# Shaping a minibinder for a nuclear transport factor 2 family protein

The target is a nuclear transport factor 2 family protein from Alphaproteobacteria, possibly a single domain of it. Its binding site spans strands, helices and loops, mixing aromatic and aliphatic side chains with charged ones.

Target sequence: MTISTREVEQFFERYAQAFRDGLDGTLDEEFFRSLFSIQYIAAGPKGVMAGDNDHAFVERISKGYERYRQIGNKAVTVSEIEMHSIDETHCLVHVGWSSEFEKDGRRIDVPFTNAYLLEQNDGLLKVFGWITGDEVQLLKDNGLL

Starting minibinder, 81 residues: SKLDKEQAKKLKDFLKEKEDSLTEHSLKQFLFDNGGQSDNGSALAALFSSELQDEIIDTYRKAPSPKSIIDKYAEQFRNLQ

Structure prediction before any mutation:
């Protein structure tokens, strides 16, 4: 059974909730890990790395959310989803994010897009890879660093 | 750039563990494991800043060995207790 656009949209609503929970300091480890395969690849400006979906992964992510909270990240929402089917159980998804920051009493909207590789196993979608841009440069370009 | 004590200890221990088996990939993986690339946030919390990661990798690329990195940060490694 092929992965549907609706399933992907619902998945990224859960992903966005995890992000918001992280910003609030209330992210549940079991919930977060449920969004990812047991292993993953991370690709970006520094190359391609691999990792395990373990406690250390959640700990790194939680520290990252803490830093985003500290620089004023107040909200994040999914603004766009573009799915590309690969086979019955795999797809590539471009997700547009709308991230809101507050700095010096000003609201700064930071849109960005990431690519995600999803697998479906027993009806459950999981991210097994992603491709991101230069996160630090994006924040610098928006005056947040 | 200067390494703080935690950065210096972690990097020194890693270089000692790898010795002649060090590669650019294993160095990048080490940096990733200490808060590398992820979607949203982990790069900001990384033990090694993006700029410091680039400096370490560039140092290795110019002379691929643990010695080049050890020489680059010799003062900070010497100051460990």

All structures and binding effects here are computed estimates that only experiments could confirm. Each variant is built on the working design, the best so far, and compared with it. Replacements always refer to the binder.

## F32A+L44E

Can you tell me if F32A+L44E compromises binding?

Prediction: Yes, severely.

Binder F32, in helix 2, rests against target Y40, A42 and M49, while binder loop residue L44 meets target R67, Y68, L139 and L145. The variant has no reliable placement. Removing the ring or bringing a charge to a largely oily patch could each be responsible.

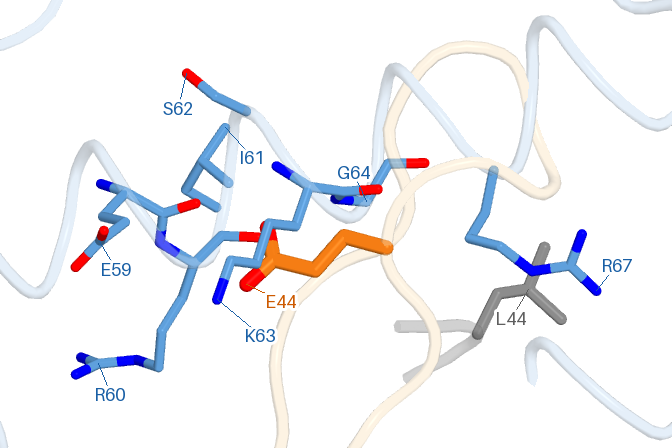
L44E near target R60, K63 and R67, overlaid on the earlier pose, with the old side chain gray, the new one orange and target residues blue. Here and below, any dashes link polar atoms that lie close in one sampled model; a bond that most other predictions lack is treated as absent in the text.

## F32L

Suppose someone swaps in F32L alone. Is that an upgrade?

Prediction: No, a steep downgrade.

Leucine is still hydrophobic, yet the binder can no longer be docked with confidence. The strand surface formed by target Y40, A42 and M49 probably needs the size and flat face of phenylalanine.

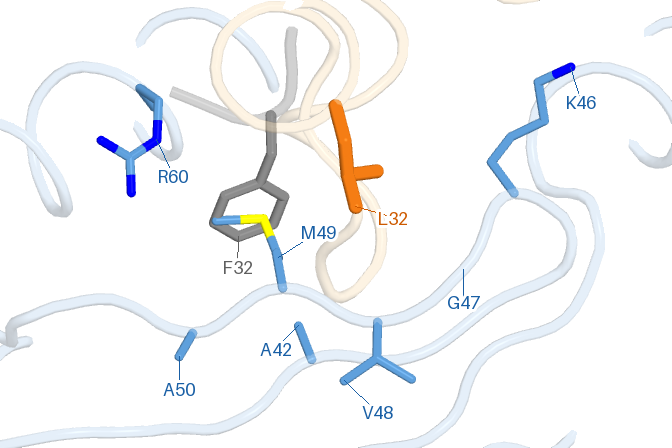
F32L beside target A42 and M49.

## D39Y+E51G

Does D39Y+E51G weaken or strengthen association with the target?

Prediction: It weakens it greatly.

Binder loop residue D39 hydrogen-bonds to target Y15 and Y116, and binder E51 forms a salt bridge with target K140. With both replaced, the bound arrangement is uncertain. Tyrosine may crowd the site, or glycine may loosen helix 3.

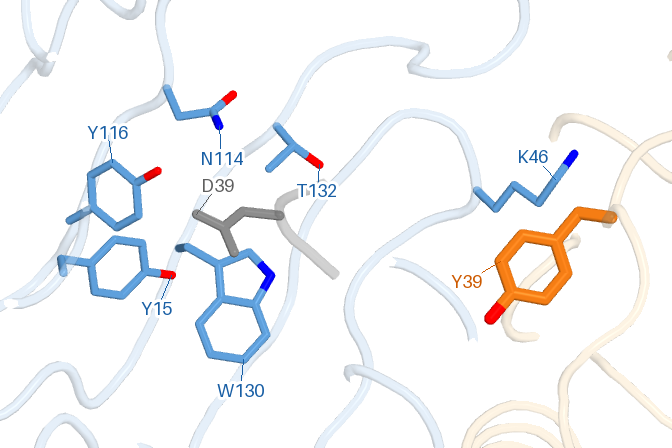
D39Y overlaid on the earlier pose, near target Y15, Y116 and W130.

## S50D

Would you say S50D compromises binding?

Prediction: Yes, binding suffers.

In binder helix 3, S50 hydrogen-bonds to target K46. Aspartate makes a salt bridge with that lysine, and the backbone of binder Q37 gains a bond to target W130. However, the new charge also lies near target D134, and repulsion plausibly outweighs the gains.

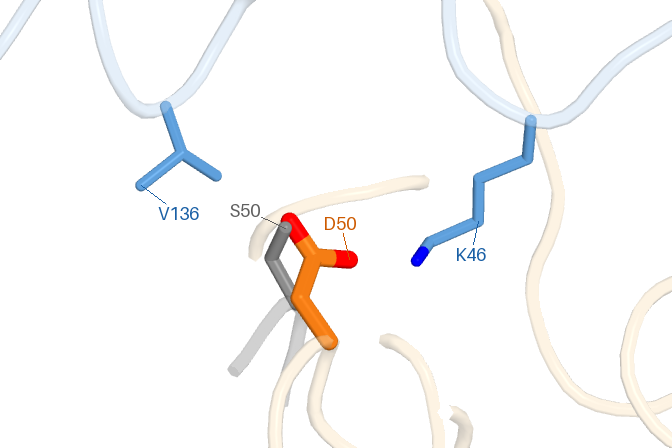
S50D with target K46 and V136.

## K28R

Would swapping in K28R be an upgrade?

Prediction: No, more of a wash.

Lysine and arginine both lie against target M49 from helix 2, while binder Q53 loses its contact with target K46. The two long, positive side chains seem interchangeable here, and the working design keeps lysine.

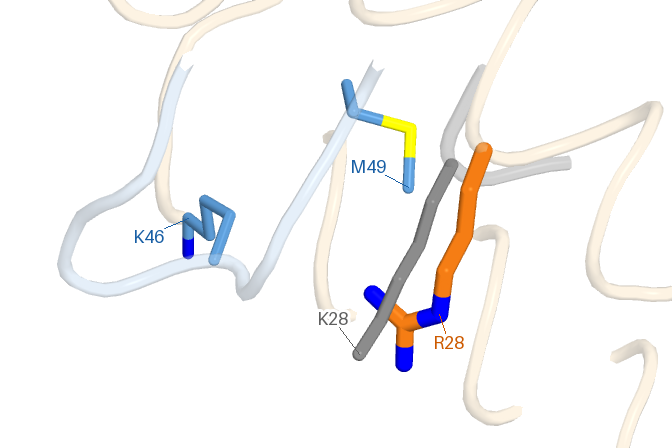
K28R beside target K46 and M49.

## L44A

Does L44A loosen or tighten the association?

Prediction: It does neither.

Alanine gives up leucine's packing and only grazes target R67, E135, V136 and L139. Binder Q37 gains hydrogen bonds to target K46 and W130, while binder Q53 leaves K46. Either the new bonds compensate or leucine contributes little, which casts suspicion on F32A in the first variant without clearing glutamate. Leucine stays.

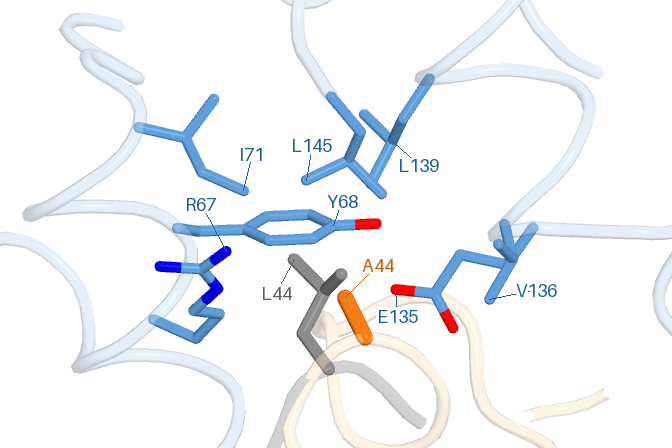
L44A among target R67, Y68, L139 and L145.

## Q37Y+L44F

Is binding compromised by Q37Y+L44F?

Prediction: Yes, it is.

Binder loop residue Q37 hydrogen-bonds to the backbone of target G44 and G47. Tyrosine instead bonds to target Y40 and R60 and leans on F57. Binder F44 keeps leucine's partners and adds target I71, while binder D39 stops packing against target Y116. The lost backbone bonds may matter more than the added packing, though neither replacement is tested alone.

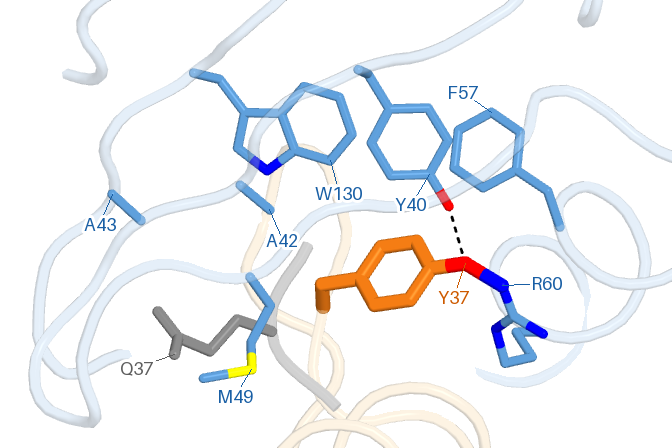
Q37Y near target Y40, F57 and R60.

## D33V+D54T

Suppose we introduce D33V+D54T. Does binding improve?

Prediction: No, it falls sharply.

Binder D33, in helix 2, only brushes target R60, whereas binder D54, in helix 3, forms a salt bridge with target K46. No dependable complex emerges for the variant. Removing acids near positive target residues is a likely cost, but their shares cannot be separated.

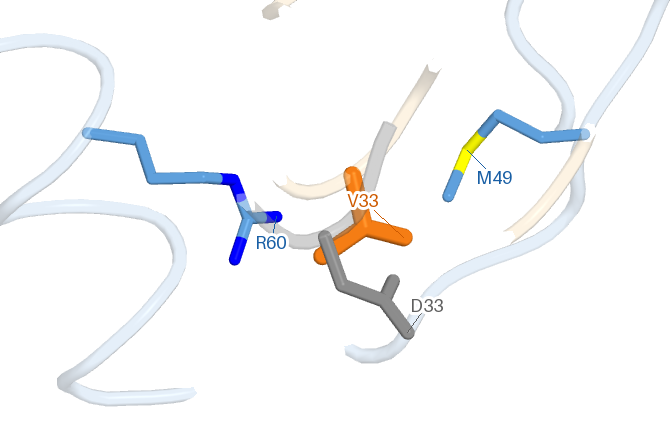
D33V with target M49 and R60.

## G35W+L44I

Does G35W+L44I strengthen or weaken the association?

Prediction: It weakens it.

Binder loop residue G35 scarcely reaches target R60, and binder L44 occupies the patch around target Y68. The variant's position is too uncertain to read new contacts. Tryptophan might restrict a backbone shape that glycine permits, or isoleucine's branching might fit poorly.

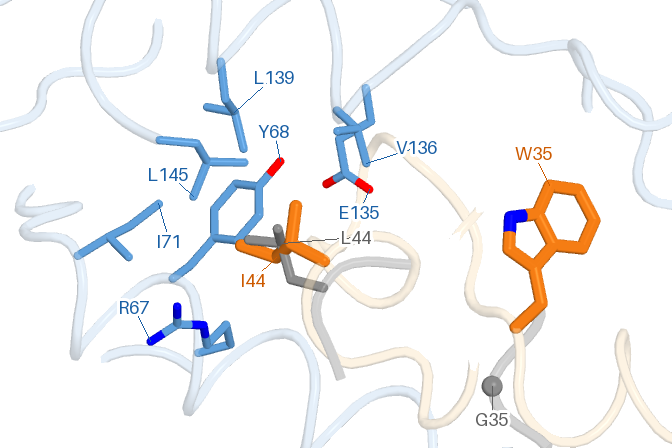
G35W+L44I, with target R67, Y68 and L139 drawn.

## Q29T+A45W

Can you tell whether Q29T+A45W harms binding?

Prediction: Yes, it does great harm.

From helix 2, binder Q29 lies along target M49 and hydrogen-bonds to the backbone of target A50. Binder loop residue A45 sits against target K63. The variant finds no convincing fit, perhaps because threonine is too short for that bond or tryptophan too large for alanine's space.

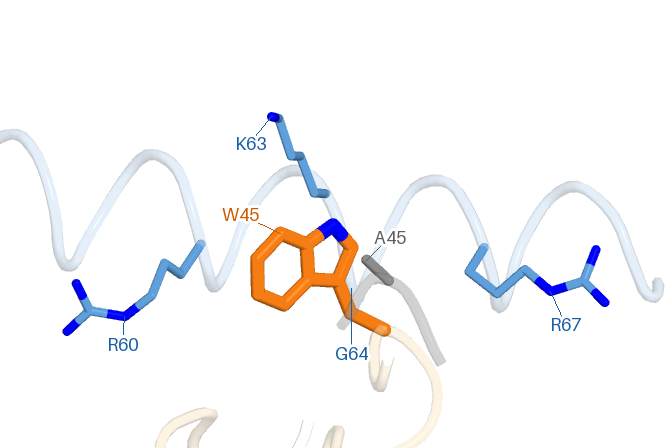
A45W near target K63, G64 and R67.

## Q29I+N40F

Would Q29I+N40F be a step up for binding?

Prediction: No, a long step down.

Isoleucine cannot make glutamine's side-chain bond to target A50, and phenylalanine adds bulk where binder loop residue N40 lightly touches target Y65 and E135. The docking is again unreliable. Both variants lacking Q29 fare badly, which suggests that it matters, although each carries another replacement.

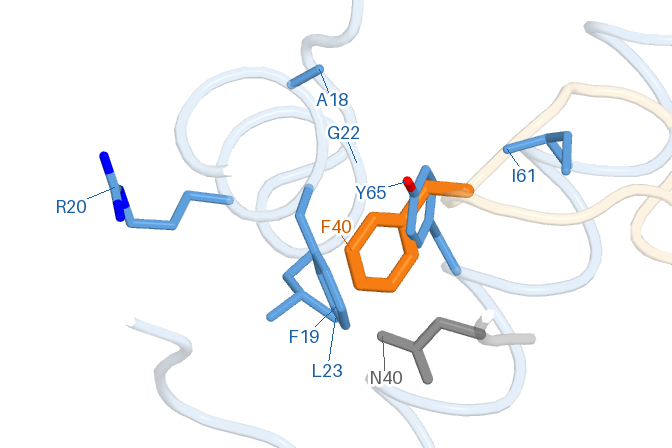
N40F overlaid on the earlier pose, near target F19, I61 and Y65.

## S42D

Is the association weaker or stronger with S42D?

Prediction: Weaker.

Binder loop residue S42 nestles against target R60. You might expect aspartate to pair with that arginine, but it contacts target I61 instead, and binder Q37 loses its packing against target G44. A charge beside a hydrophobic side chain probably sheds water without compensation.

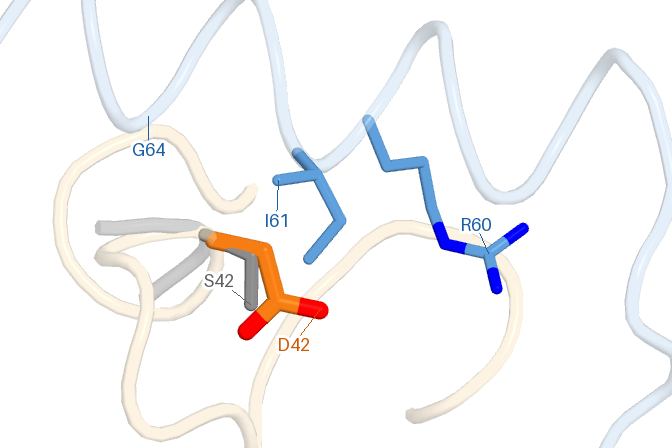
S42D beside target R60, I61 and G64.

## D33W+D39Y

Does D33W+D39Y compromise binding?

Prediction: Yes, badly.

Large aromatics replace the binder aspartates that skim target R60 and bond to target Y15 and Y116, leaving no trustworthy pose. Crowding at binder position 39 would fit both D39Y variants, but neither isolates it. The working design is still the starting sequence.

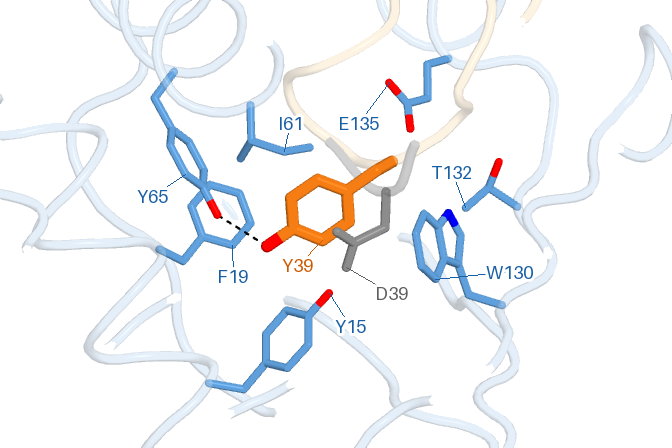
D39Y among target Y15, F19, Y65 and W130.

## D39G+A43I

Suppose someone swaps in D39G+A43I. Is that an upgrade?

Prediction: Yes, an upgrade.

Glycine surrenders the bonds to target Y15 and Y116 and only skims I61, W130 and E135. Further along the loop, isoleucine packs against target V136, which alanine hardly reaches. Binder Q37 gains a hydrogen bond to the backbone of target K46, and binder S38 bonds to target R60 and W130, although binder L44 loses target L145.

Glycine may let the loop settle differently while isoleucine supplies hydrophobic contact. Neither can be credited alone, and both enter the working design.

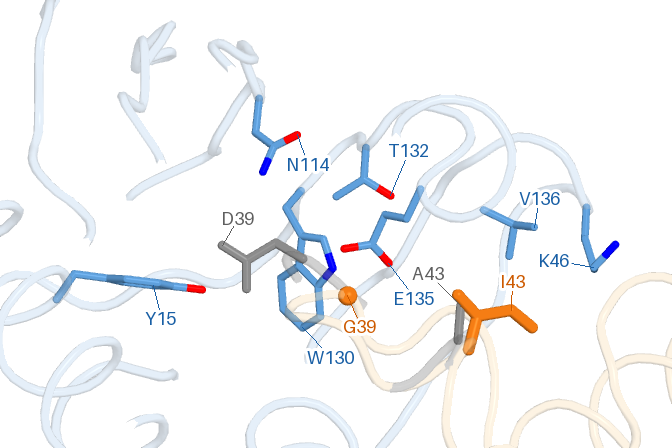
D39G+A43I with target Y15, W130, E135 and V136.

## H25Q

Does H25Q weaken or strengthen the association?

Prediction: It strengthens it.

In helix 2, binder H25 makes only glancing contact with target V48, whereas glutamine hydrogen-bonds to that residue's backbone. Its flexible amide seems better suited to reaching the strand. Binder I43 also gains packing against target E135, while binder S38 loses its bond to target R60. H25Q is carried forward.

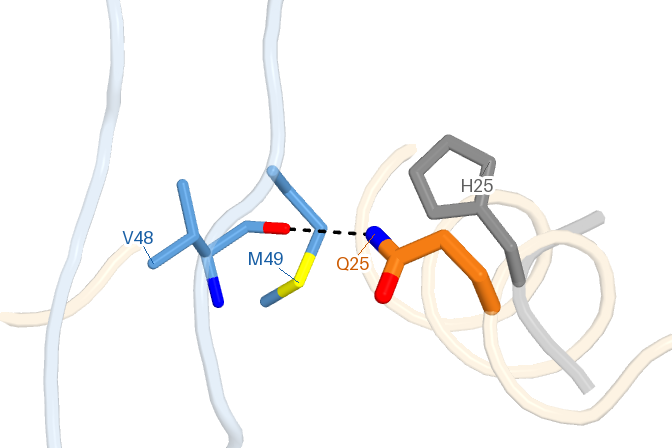
H25Q beside target V48 and M49.

## K12Q+L31F

Can you tell me if K12Q+L31F compromises binding?

Prediction: No, binding is about the same.

Binder positions 12, in helix 1, and 31, in helix 2, make no lasting contact with the target before or after. The fold apparently accommodates both replacements, but neither is kept.

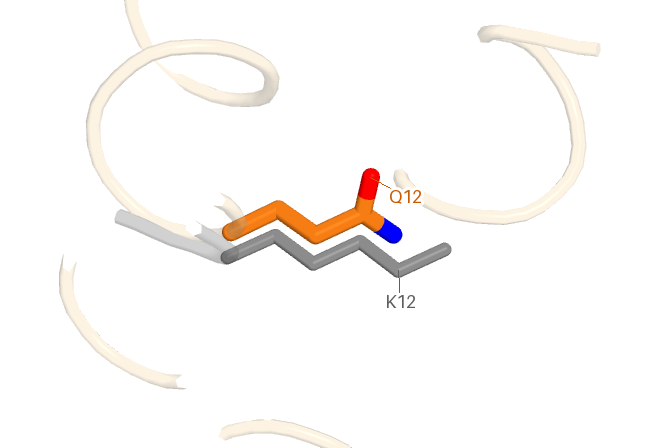
K12Q, with no target residue close enough to draw.

## I70A

Would swapping in I70A be an upgrade?

Prediction: No, a major downgrade.

Neither isoleucine nor alanine at this helix 4 position steadily touches the target, so direct contacts do not explain the result. The binder does shift on the target, suggesting that isoleucine supports the fold that presents the interface. It stays.

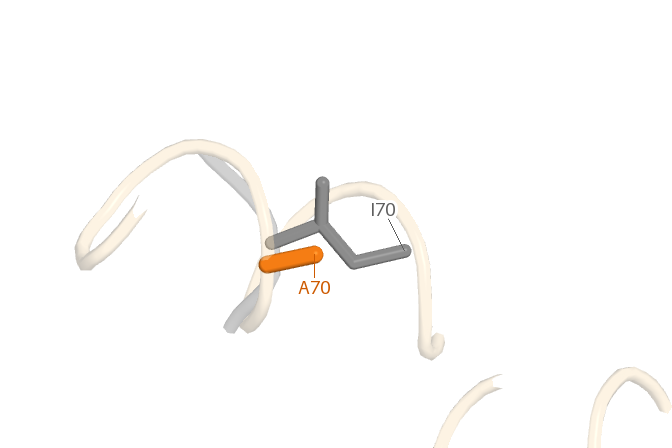
I70A, with the old binder overlaid on the new pose and no target residue close enough to draw.

## The resulting design

The best design overall carries H25Q+D39G+A43I. It is predicted to bind far better than the start, and its interface is modelled with confidence.

Final sequence: SKLDKEQAKKLKDFLKEKEDSLTEQSLKQFLFDNGGQSGNGSILAALFSSELQDEIIDTYRKAPSPKSIIDKYAEQFRNLQ

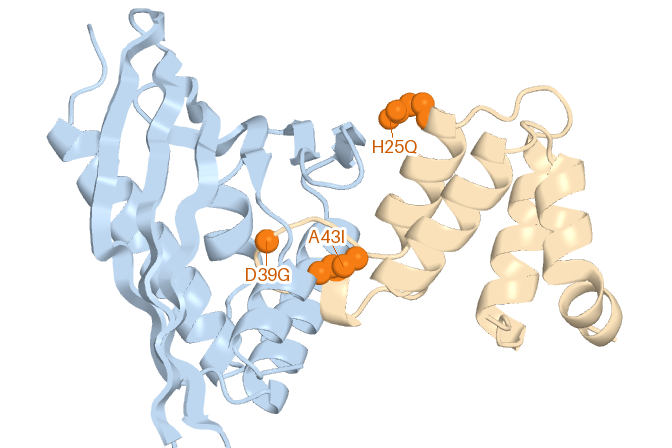
The whole complex, with the target pale blue, the binder pale orange and the side chains changed by H25Q+D39G+A43I as orange spheres.

## What does this target want from a binder?

Along the target's strands, the predictions favor an aromatic ring at binder position 32, against target Y40, A42 and M49, where even leucine falls short. They also favor glutamines at binder positions 25 and 29, bonding to the backbone of target V48 and A50, with the cleaner evidence at 25. Binder position 28 accepts lysine or arginine.

In the binder loop, they favor glycine at 39 together with isoleucine at 43, which meets target E135 and V136. In that arrangement, binder N40 bonds to target Y15, and the backbone of binder G41 to target E135. Binder L44 covers target R67, Y68 and L139, though alanine serves about as well in the starting design. Around target K46, the favored set is binder S50, Q53 and D54, the last supplying a salt bridge.

The predictions argue against aspartate at binder positions 42 and 50 and, less conclusively, against new aromatics in the loop, which appear only in paired replacements. They also favor keeping the hydrophobic bulk of binder I70, even though it lies outside the interface.